# Designing a minibinder against a BrnT family toxin

The target is a BrnT family toxin from a Candidatus Woesearchaeota archaeon.

Target sequence: MKFDIIRIDPLTERKIYEKHNILTKEIILVLKENRPIFKKVGGDQIIAIGLYNRYITIFFRYNPKKKQATITTAYPSDKKQIKYYKKIRM

Starting binder: GEEYEELEPVFLDPPEFIAETEDGGKIYLGLFAYRVRNKKGKIRYKANLVLYRRKNGEIREIARITKIVDLETLKEIIALYKKIVSQ

Computed backbone of the complex, before any changes:
């Protein structure tokens, strides 16, 4: 999956940081560079699971014409998501 | 081209702010490096130097340079990157 544009609304960015101590630059790293796994979860919603210091799960809507990810939330991955990541990436 | 299998990352930090444009955009620089191996088992390093621009809630990749280098060259690239992003 390729991304030309990553959009994150200021309120969403603040909420992710305040709730989970996840920085937008870490989201960019995981989405674009650190071999994330992608899974469709309904409609145009996709999750990415990836590793930087800890596993994080990123929820986004994807526009394939613009190659645009619009970030809706992010949080530390749960055990099921980490196990799924490791199974695919081992 | 020459085929390389991408292995584990050896340098992986989030992009850092380095500049602001006259129109209020912010420029970030990232360096992402991976160990790679060719069919003959030779180990090299794939270094990606990437520029991003953030403006109005949008972050765009605006440039990318990718080179496959030896370890000594990679060390020089990392040192230069760290100098640039530390301001």
């Amino acid at each position: 999956m390729k991304f030309d544009i990553i959009r994150i609304d200021p309120l969403t960015e603040r909420k992710i940081y305040e709730k989970h101590n996840i920085l937008t630059k870490e989201i960019i790293l995981v989405l674009k560079e650190n071999r994330p796994i992608f899974k469709k979860v309904g409609g145009d919603q996709i999750i990415a699971i990836g590793l930087y210091n800890r596993y994080i799960t990123i929820f986004f809507r994807y526009n394939p014409k613009k190659k645009q990810a619009t970030i809706t939330t992010a949080y530390p991955s749960d055990k099921k998501q980490i196990k799924y990541y490791k199974k695919i990436r081992m | 081209g020459e085929e390389y299998e991408e292995l584990e990352p050896v340098f992986l930090d989030p992009p850092e702010f380095i500049a602001e444009t006259e129109d209020g955009g912010k420029i970030y620089l990232g360096l992402f490096a991976y160990r790679v191996r060719n069919k003959k088992g030779k180990i090299r390093y794939k270094a990606n130097l990437v520029l991003y621009r953030r403006k109005n809630g949008e972050i765009r990749e605006i440039a990318r340079i990718t080179k496959i280098v030896d370890l000594e060259t990679l060390k020089e690239i990392i040192a230069l990157y760290k100098k640039i992003v530390s301001q």

All structures and binding effects described here are computed, and none has been measured.

## The binder's fifth strand and the loop at position 13

The first mutant changes arginine 60 to histidine in the binder's fifth strand, where the arginine rests against the target's Ile5. It is predicted to bind less strongly than the starting sequence, which remains the working design. Histidine still touches Ile5, and the binder's Tyr52 gains a hydrogen bond to the target's Glu33, so the contacts don't explain the loss.

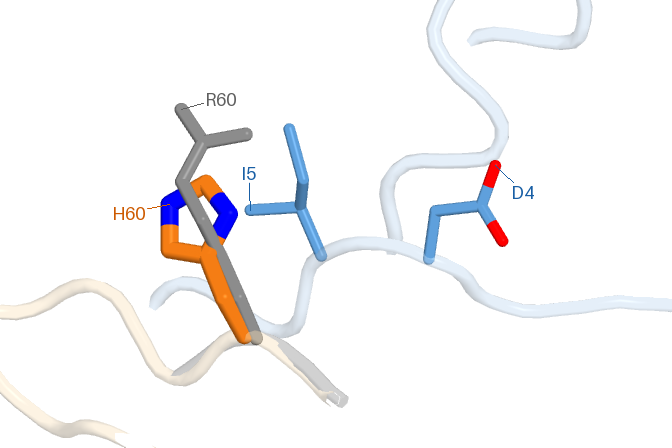
Arginine 60 to histidine near the target's Asp4 and Ile5, with the old side chain gray, the new one orange and target residues blue. Only one of the repeated predictions is pictured each time, with dashes for its possible hydrogen bonds; some don't hold up in repeat predictions, and the text doesn't count them.

Next comes aspartate 13 to glutamate, at a binder loop position that only grazes the target's Leu29 and Tyr52. My read of the prediction is probably no real difference in affinity, and aspartate stays. The longer side chain forms a hydrogen bond with that tyrosine, but such a bond may do little more than replace one with water.

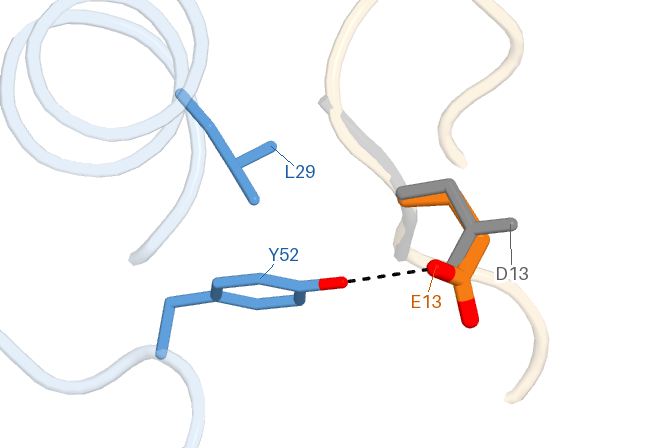
Aspartate 13 to glutamate, with the target's Leu29 and Tyr52.

Back in the fifth strand, the binder's Ile59 makes a backbone hydrogen bond with the target's Ile6 and leans on its Ile28. If we change isoleucine 59 to valine, the binder is expected to bind worse. Both contacts survive, but valine is one carbon smaller and probably fills the space beside Ile28 less snugly.

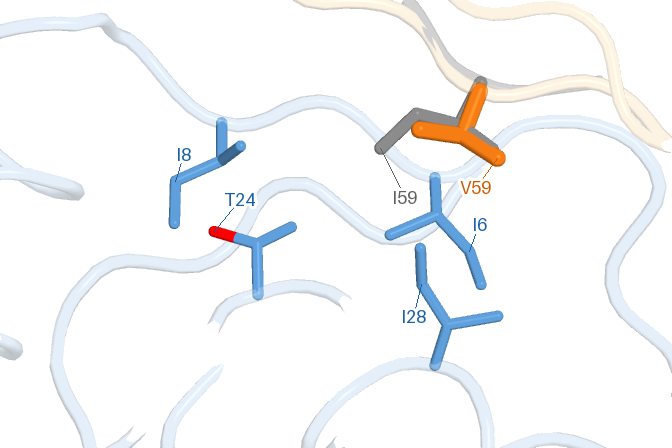
Isoleucine 59 to valine among the target's Ile6, Ile8, Thr24 and Ile28.

Further along, glutamate 61 to leucine replaces a binder residue that lies against the target's Lys32 and forms a salt bridge with it, while sitting near the like-charged Glu33. The predicted effect is strongly unfavorable. The mutant has no reliable placement on the target, so I can't describe new contacts. Leucine cannot make the salt bridge, which may matter more than relieving any repulsion from Glu33.

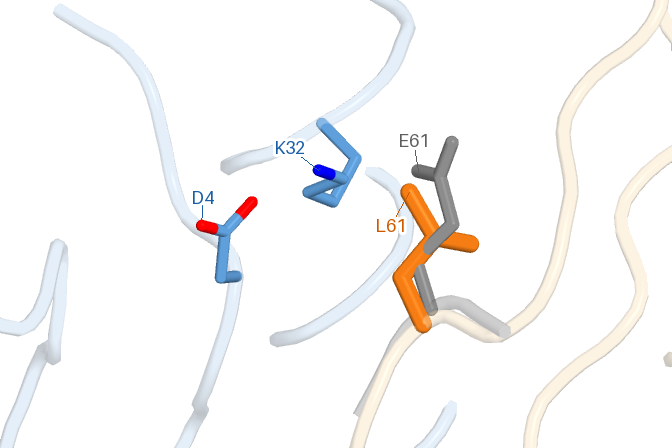
Glutamate 61 to leucine, with the target's Asp4 and Lys32.

Isoleucine 59 to leucine keeps the size of the binder side chain that meets the target's Ile28, but moves its branch point. This mutant is predicted to bind far less strongly than the working design, and its position on the target is uncertain. Taken with valine, this suggests that the site needs both isoleucine's bulk and its branching next to the backbone, a shape well suited to strands.

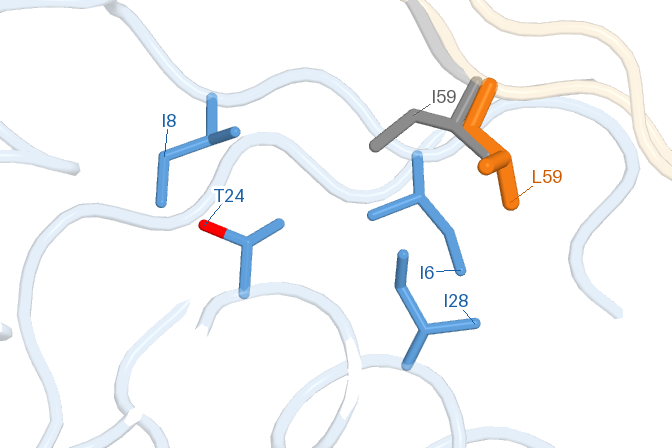
Isoleucine 59 to leucine, with the target's Ile6, Ile8, Thr24 and Ile28.

Glutamate 61 to valine puts a strand-favoring residue in place of the binder's charge partner for the target's Lys32. I read the prediction as a probable large loss in affinity. Again, no trustworthy complex emerges. Two differently shaped hydrophobic residues fare alike here, pointing to the missing carboxylate as the likely cause. The working design is still the starting sequence.

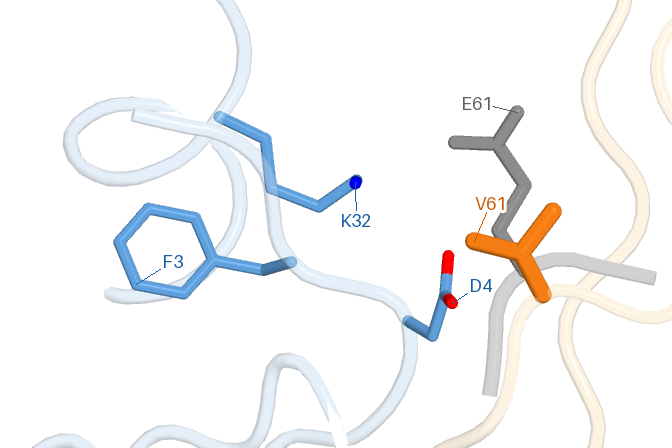
Glutamate 61 to valine near the target's Phe3, Asp4 and Lys32.

## The third strand and the contact loops

In the binder's third strand, Tyr34 forms a hydrogen bond with the backbone of the target's Glu33. With tyrosine 34 changed to tryptophan, the binder is expected to bind better, and this mutant becomes the working design. The indole gives up that bond and lies against the target's Arg35, while the binder's Tyr52 picks up a hydrogen bond to Glu33. A broad aromatic face suits arginine's long chain and flat, charged tip, which plausibly accounts for the gain.

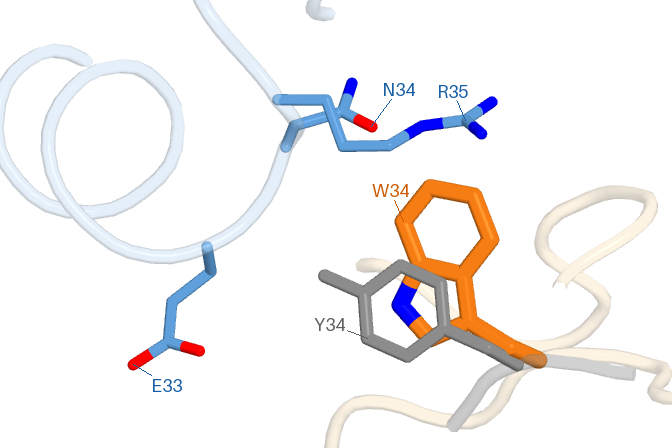
Tyrosine 34 to tryptophan beside the target's Glu33, Asn34 and Arg35.

Proline 14 to arginine alters a binder loop residue nestled among the target's Lys25, Glu26, Leu29 and Tyr52. The modelled effect on binding is unfavorable. Arginine forms a salt bridge with Glu26, and the binder's Asp13 gains a hydrogen bond to the target's Tyr52, but position 14 no longer touches Leu29. That hydrophobic contact, along with proline's restraint on the loop, seems worth more than the new polar interactions.

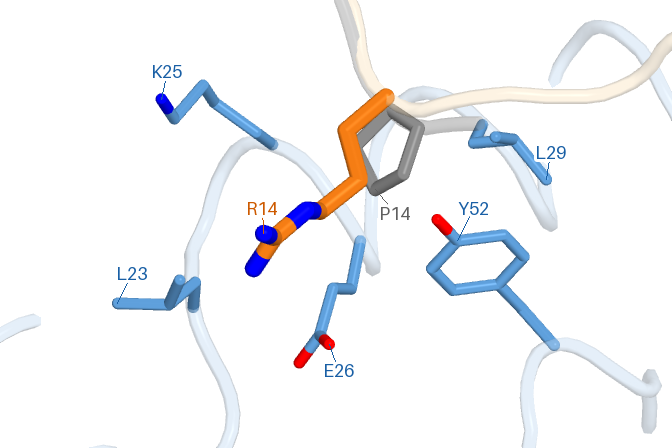
Proline 14 to arginine, with the target's Leu23, Lys25, Glu26, Leu29 and Tyr52.

Glycine 57 to phenylalanine adds a side chain in the loop before the binder's fifth strand, where the only contact is a backbone hydrogen bond with the target's Ile8. The mutant is predicted to bind more strongly than the working design and takes its place, carrying Trp34 along. The backbone bond holds, and the ring lies across the target's Arg7, Asp9 and Pro10. It probably helps by covering surface that glycine leaves bare, with proline an especially good partner for an aromatic ring.

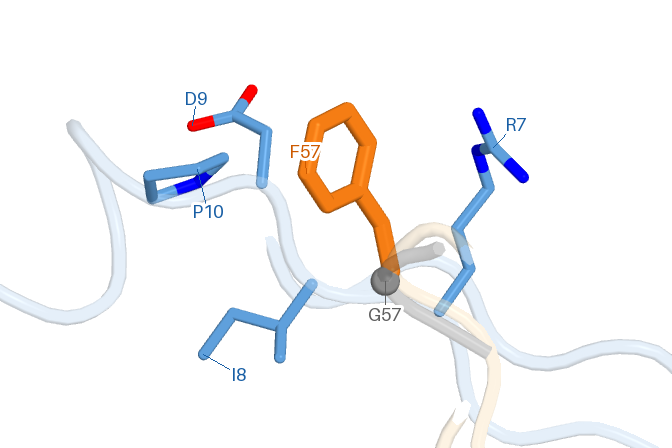
Glycine 57 to phenylalanine alongside the target's Arg7, Ile8, Asp9 and Pro10.

Aspartate 13 to leucine removes a charge from the binder position that skims the target's Leu29 and Tyr52. Judging by the prediction, affinity is probably much the same, so aspartate is retained. Leucine makes the same glancing contacts. With aspartate, glutamate and leucine all comparable, this side chain seems to contribute little.

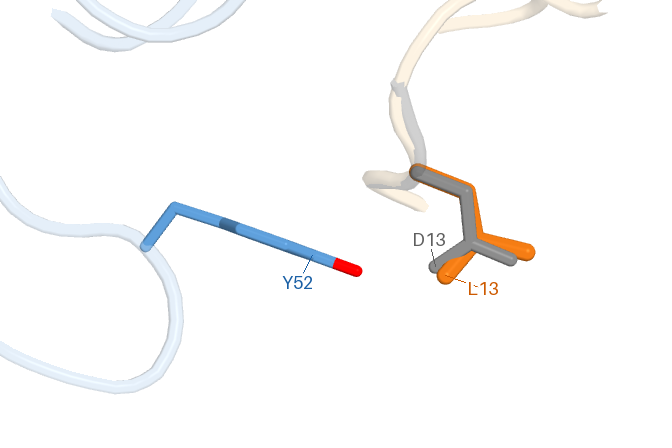
Aspartate 13 to leucine near the target's Tyr52.

In the working design, the binder's Pro15 only brushes the target's Lys25 and Ile28. If we substitute proline 15 with phenylalanine, binding is expected to get worse. The ring engages both residues more fully, but its neighbors shift. The binder's Leu12 trades the target's Asn34 for the target's Tyr52, and Pro14 loses Glu26. The binder's Asp13 gains a salt bridge with Lys25 and Trp34 picks up Asn34, while the binder's Tyr52 loses its bond to Glu33. I suspect the proline holds the loop in a useful shape that the bulkier residue disturbs.

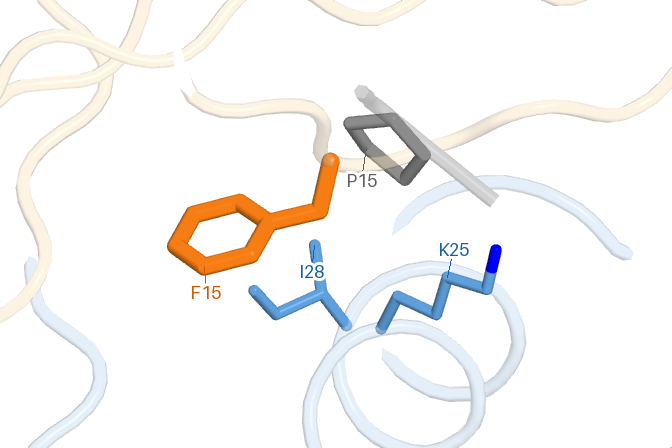
Proline 15 to phenylalanine, with the target's Lys25 and Ile28.

Phenylalanine 32 to tyrosine adds a hydroxyl to a ring in the binder's third strand that sits against the target's Leu29 and Glu33. The predicted effect is favorable, and Tyr32 joins Trp34 and Phe57 in the working design. The ring keeps the same partners, and the hydrogen bond from the binder's Tyr52 to Glu33 disappears, so the contacts offer no clear explanation. A hydroxyl may suit this partly polar spot, although no new bond is seen.

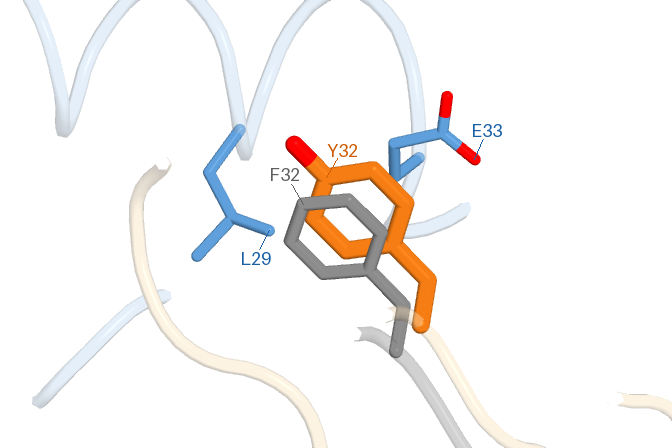
Phenylalanine 32 to tyrosine beside the target's Leu29 and Glu33.

## Around the target's Arg35 and Lys25

Tryptophan 34 to leucine replaces the binder's ring against the target's Arg35 with a smaller aliphatic group. This mutant is predicted to bind less strongly, so tryptophan stays. Leucine finds no consistent partner, and the binder's Ile59 also loses side-chain contact with the target's Ile6. Since tryptophan outperforms both tyrosine and leucine, reach and a broad face probably matter more here than hydrophobicity alone.

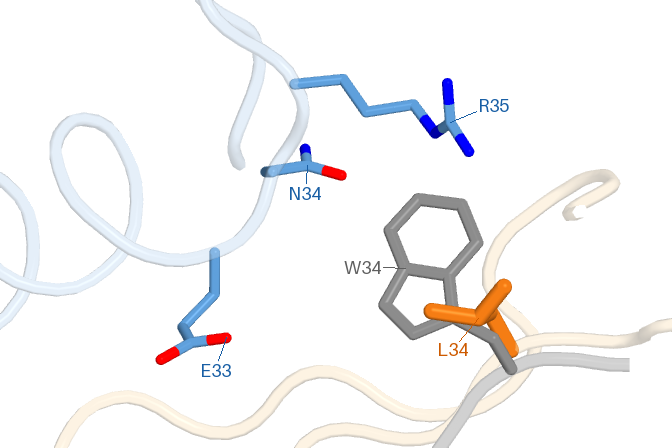
Tryptophan 34 to leucine, with the target's Glu33, Asn34 and Arg35.

Glutamate 6 to isoleucine falls in the binder's first strand, where the glutamate has only marginal contact with the target's Arg35. I read the prediction as a probable large drop in affinity. Isoleucine is just as peripheral, and the only other change is added contact between the binder's Phe57 and the target's Arg7. Nothing in these contacts accounts for a loss of this size.

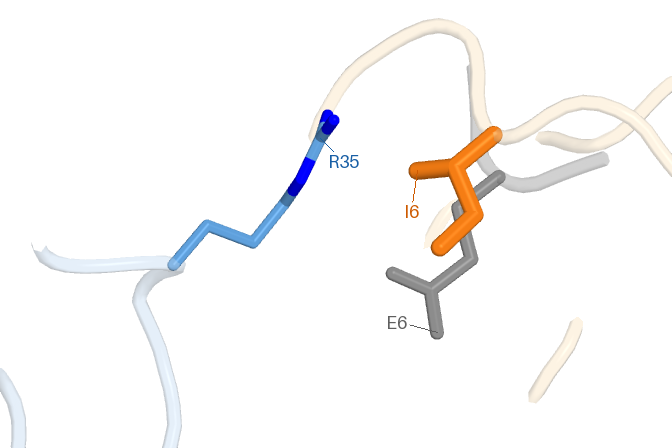
Glutamate 6 to isoleucine near the target's Arg35.

Proline 14 to methionine puts a flexible, nonpolar side chain at the binder position touching the target's Lys25, Glu26, Leu29 and Tyr52. With this substitution, the binder is expected to bind worse. Methionine reaches the target's Leu23 and keeps the other partners except Leu29. Arginine loses that same contact, which supports the idea that a compact, rigid proline fits better than a long side chain, charged or not.

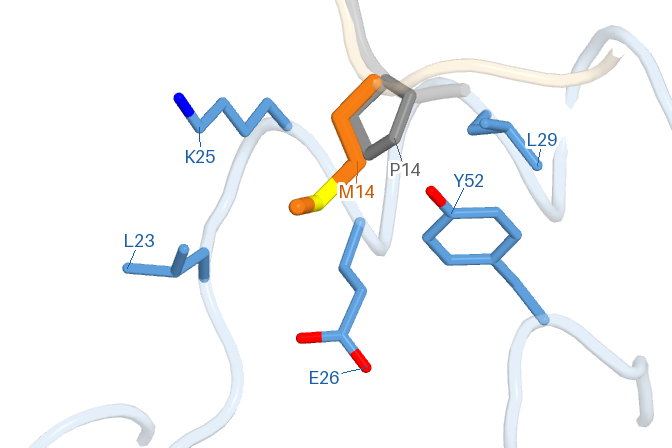
Proline 14 to methionine among the target's Leu23, Lys25, Glu26, Leu29 and Tyr52.

Glutamate 6 to leucine revisits the binder position at the fringe of the target's Arg35. The prediction shows essentially no effect on binding, and glutamate is kept. Leucine also only grazes Arg35. Because it removes the same charge as isoleucine, charge alone cannot explain the isoleucine result; side-chain shape may be involved, but the contacts don't show how.

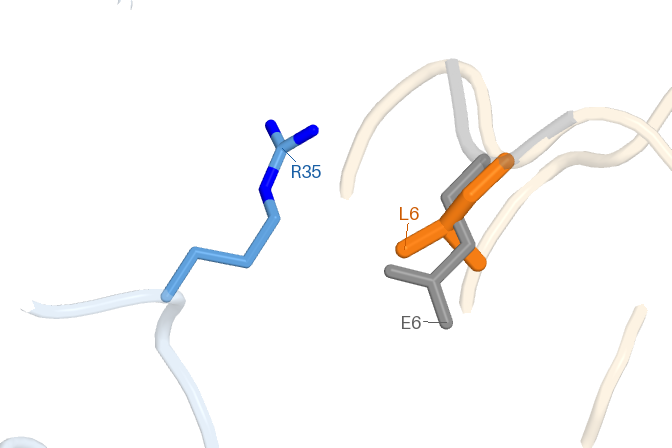
Glutamate 6 to leucine, with the target's Arg35.

## The complete interface

The best design overall carries three substitutions: phenylalanine 32 to tyrosine, tyrosine 34 to tryptophan and glycine 57 to phenylalanine. It is predicted to bind far better than the starting design, and its interface is modelled with confidence.

Final binder: GEEYEELEPVFLDPPEFIAETEDGGKIYLGLYAWRVRNKKGKIRYKANLVLYRRKNFEIREIARITKIVDLETLKEIIALYKKIVSQ

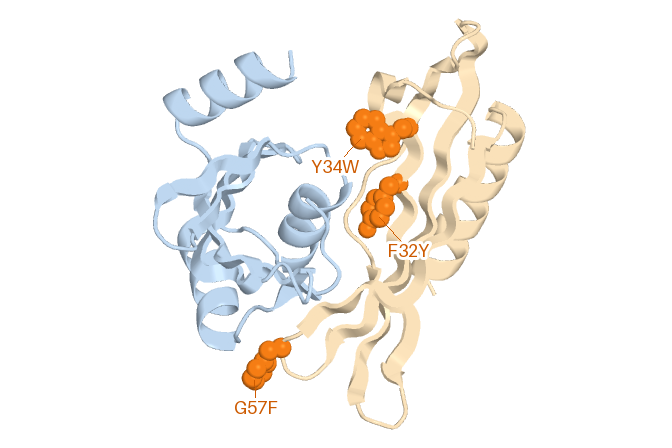
The final complex, with the target pale blue, the binder pale orange and the side chains that differ from the start as orange spheres.

The predictions favor a binder that runs a strand along the target's, with backbone hydrogen bonds from binder positions 57, 59 and 61 to the target's Ile8, Ile6 and Asp4. Along that edge they prefer isoleucine at 59 against the target's Ile28, glutamate at 61 opposite Lys32, and arginine over histidine at 60 beside Ile5. The binder's Glu16, Arg54, Glu58 and Arg64 form salt bridges with the target's Lys25, Glu13, Arg7 and Glu33, respectively, and the binder's Leu12 and Tyr52 add packing, though none of these six is tested by substitution.

The predicted gains all come from aromatic side chains on the binder: phenylalanine at 57 over the target's Asp9 and Pro10, tryptophan at 34 against Arg35, and tyrosine at 32 on Leu29 and Glu33. Prolines are favored at binder positions 14 and 15, near the target's Lys25, while position 13 tolerates both replacements tried.

The models argue against reshaping the binder's Ile59, making position 61 hydrophobic, trading either proline for a larger residue, shrinking Trp34, or placing isoleucine at position 6. An extra hydrogen bond or salt bridge does not by itself bring a predicted gain, particularly when existing packing is lost with it.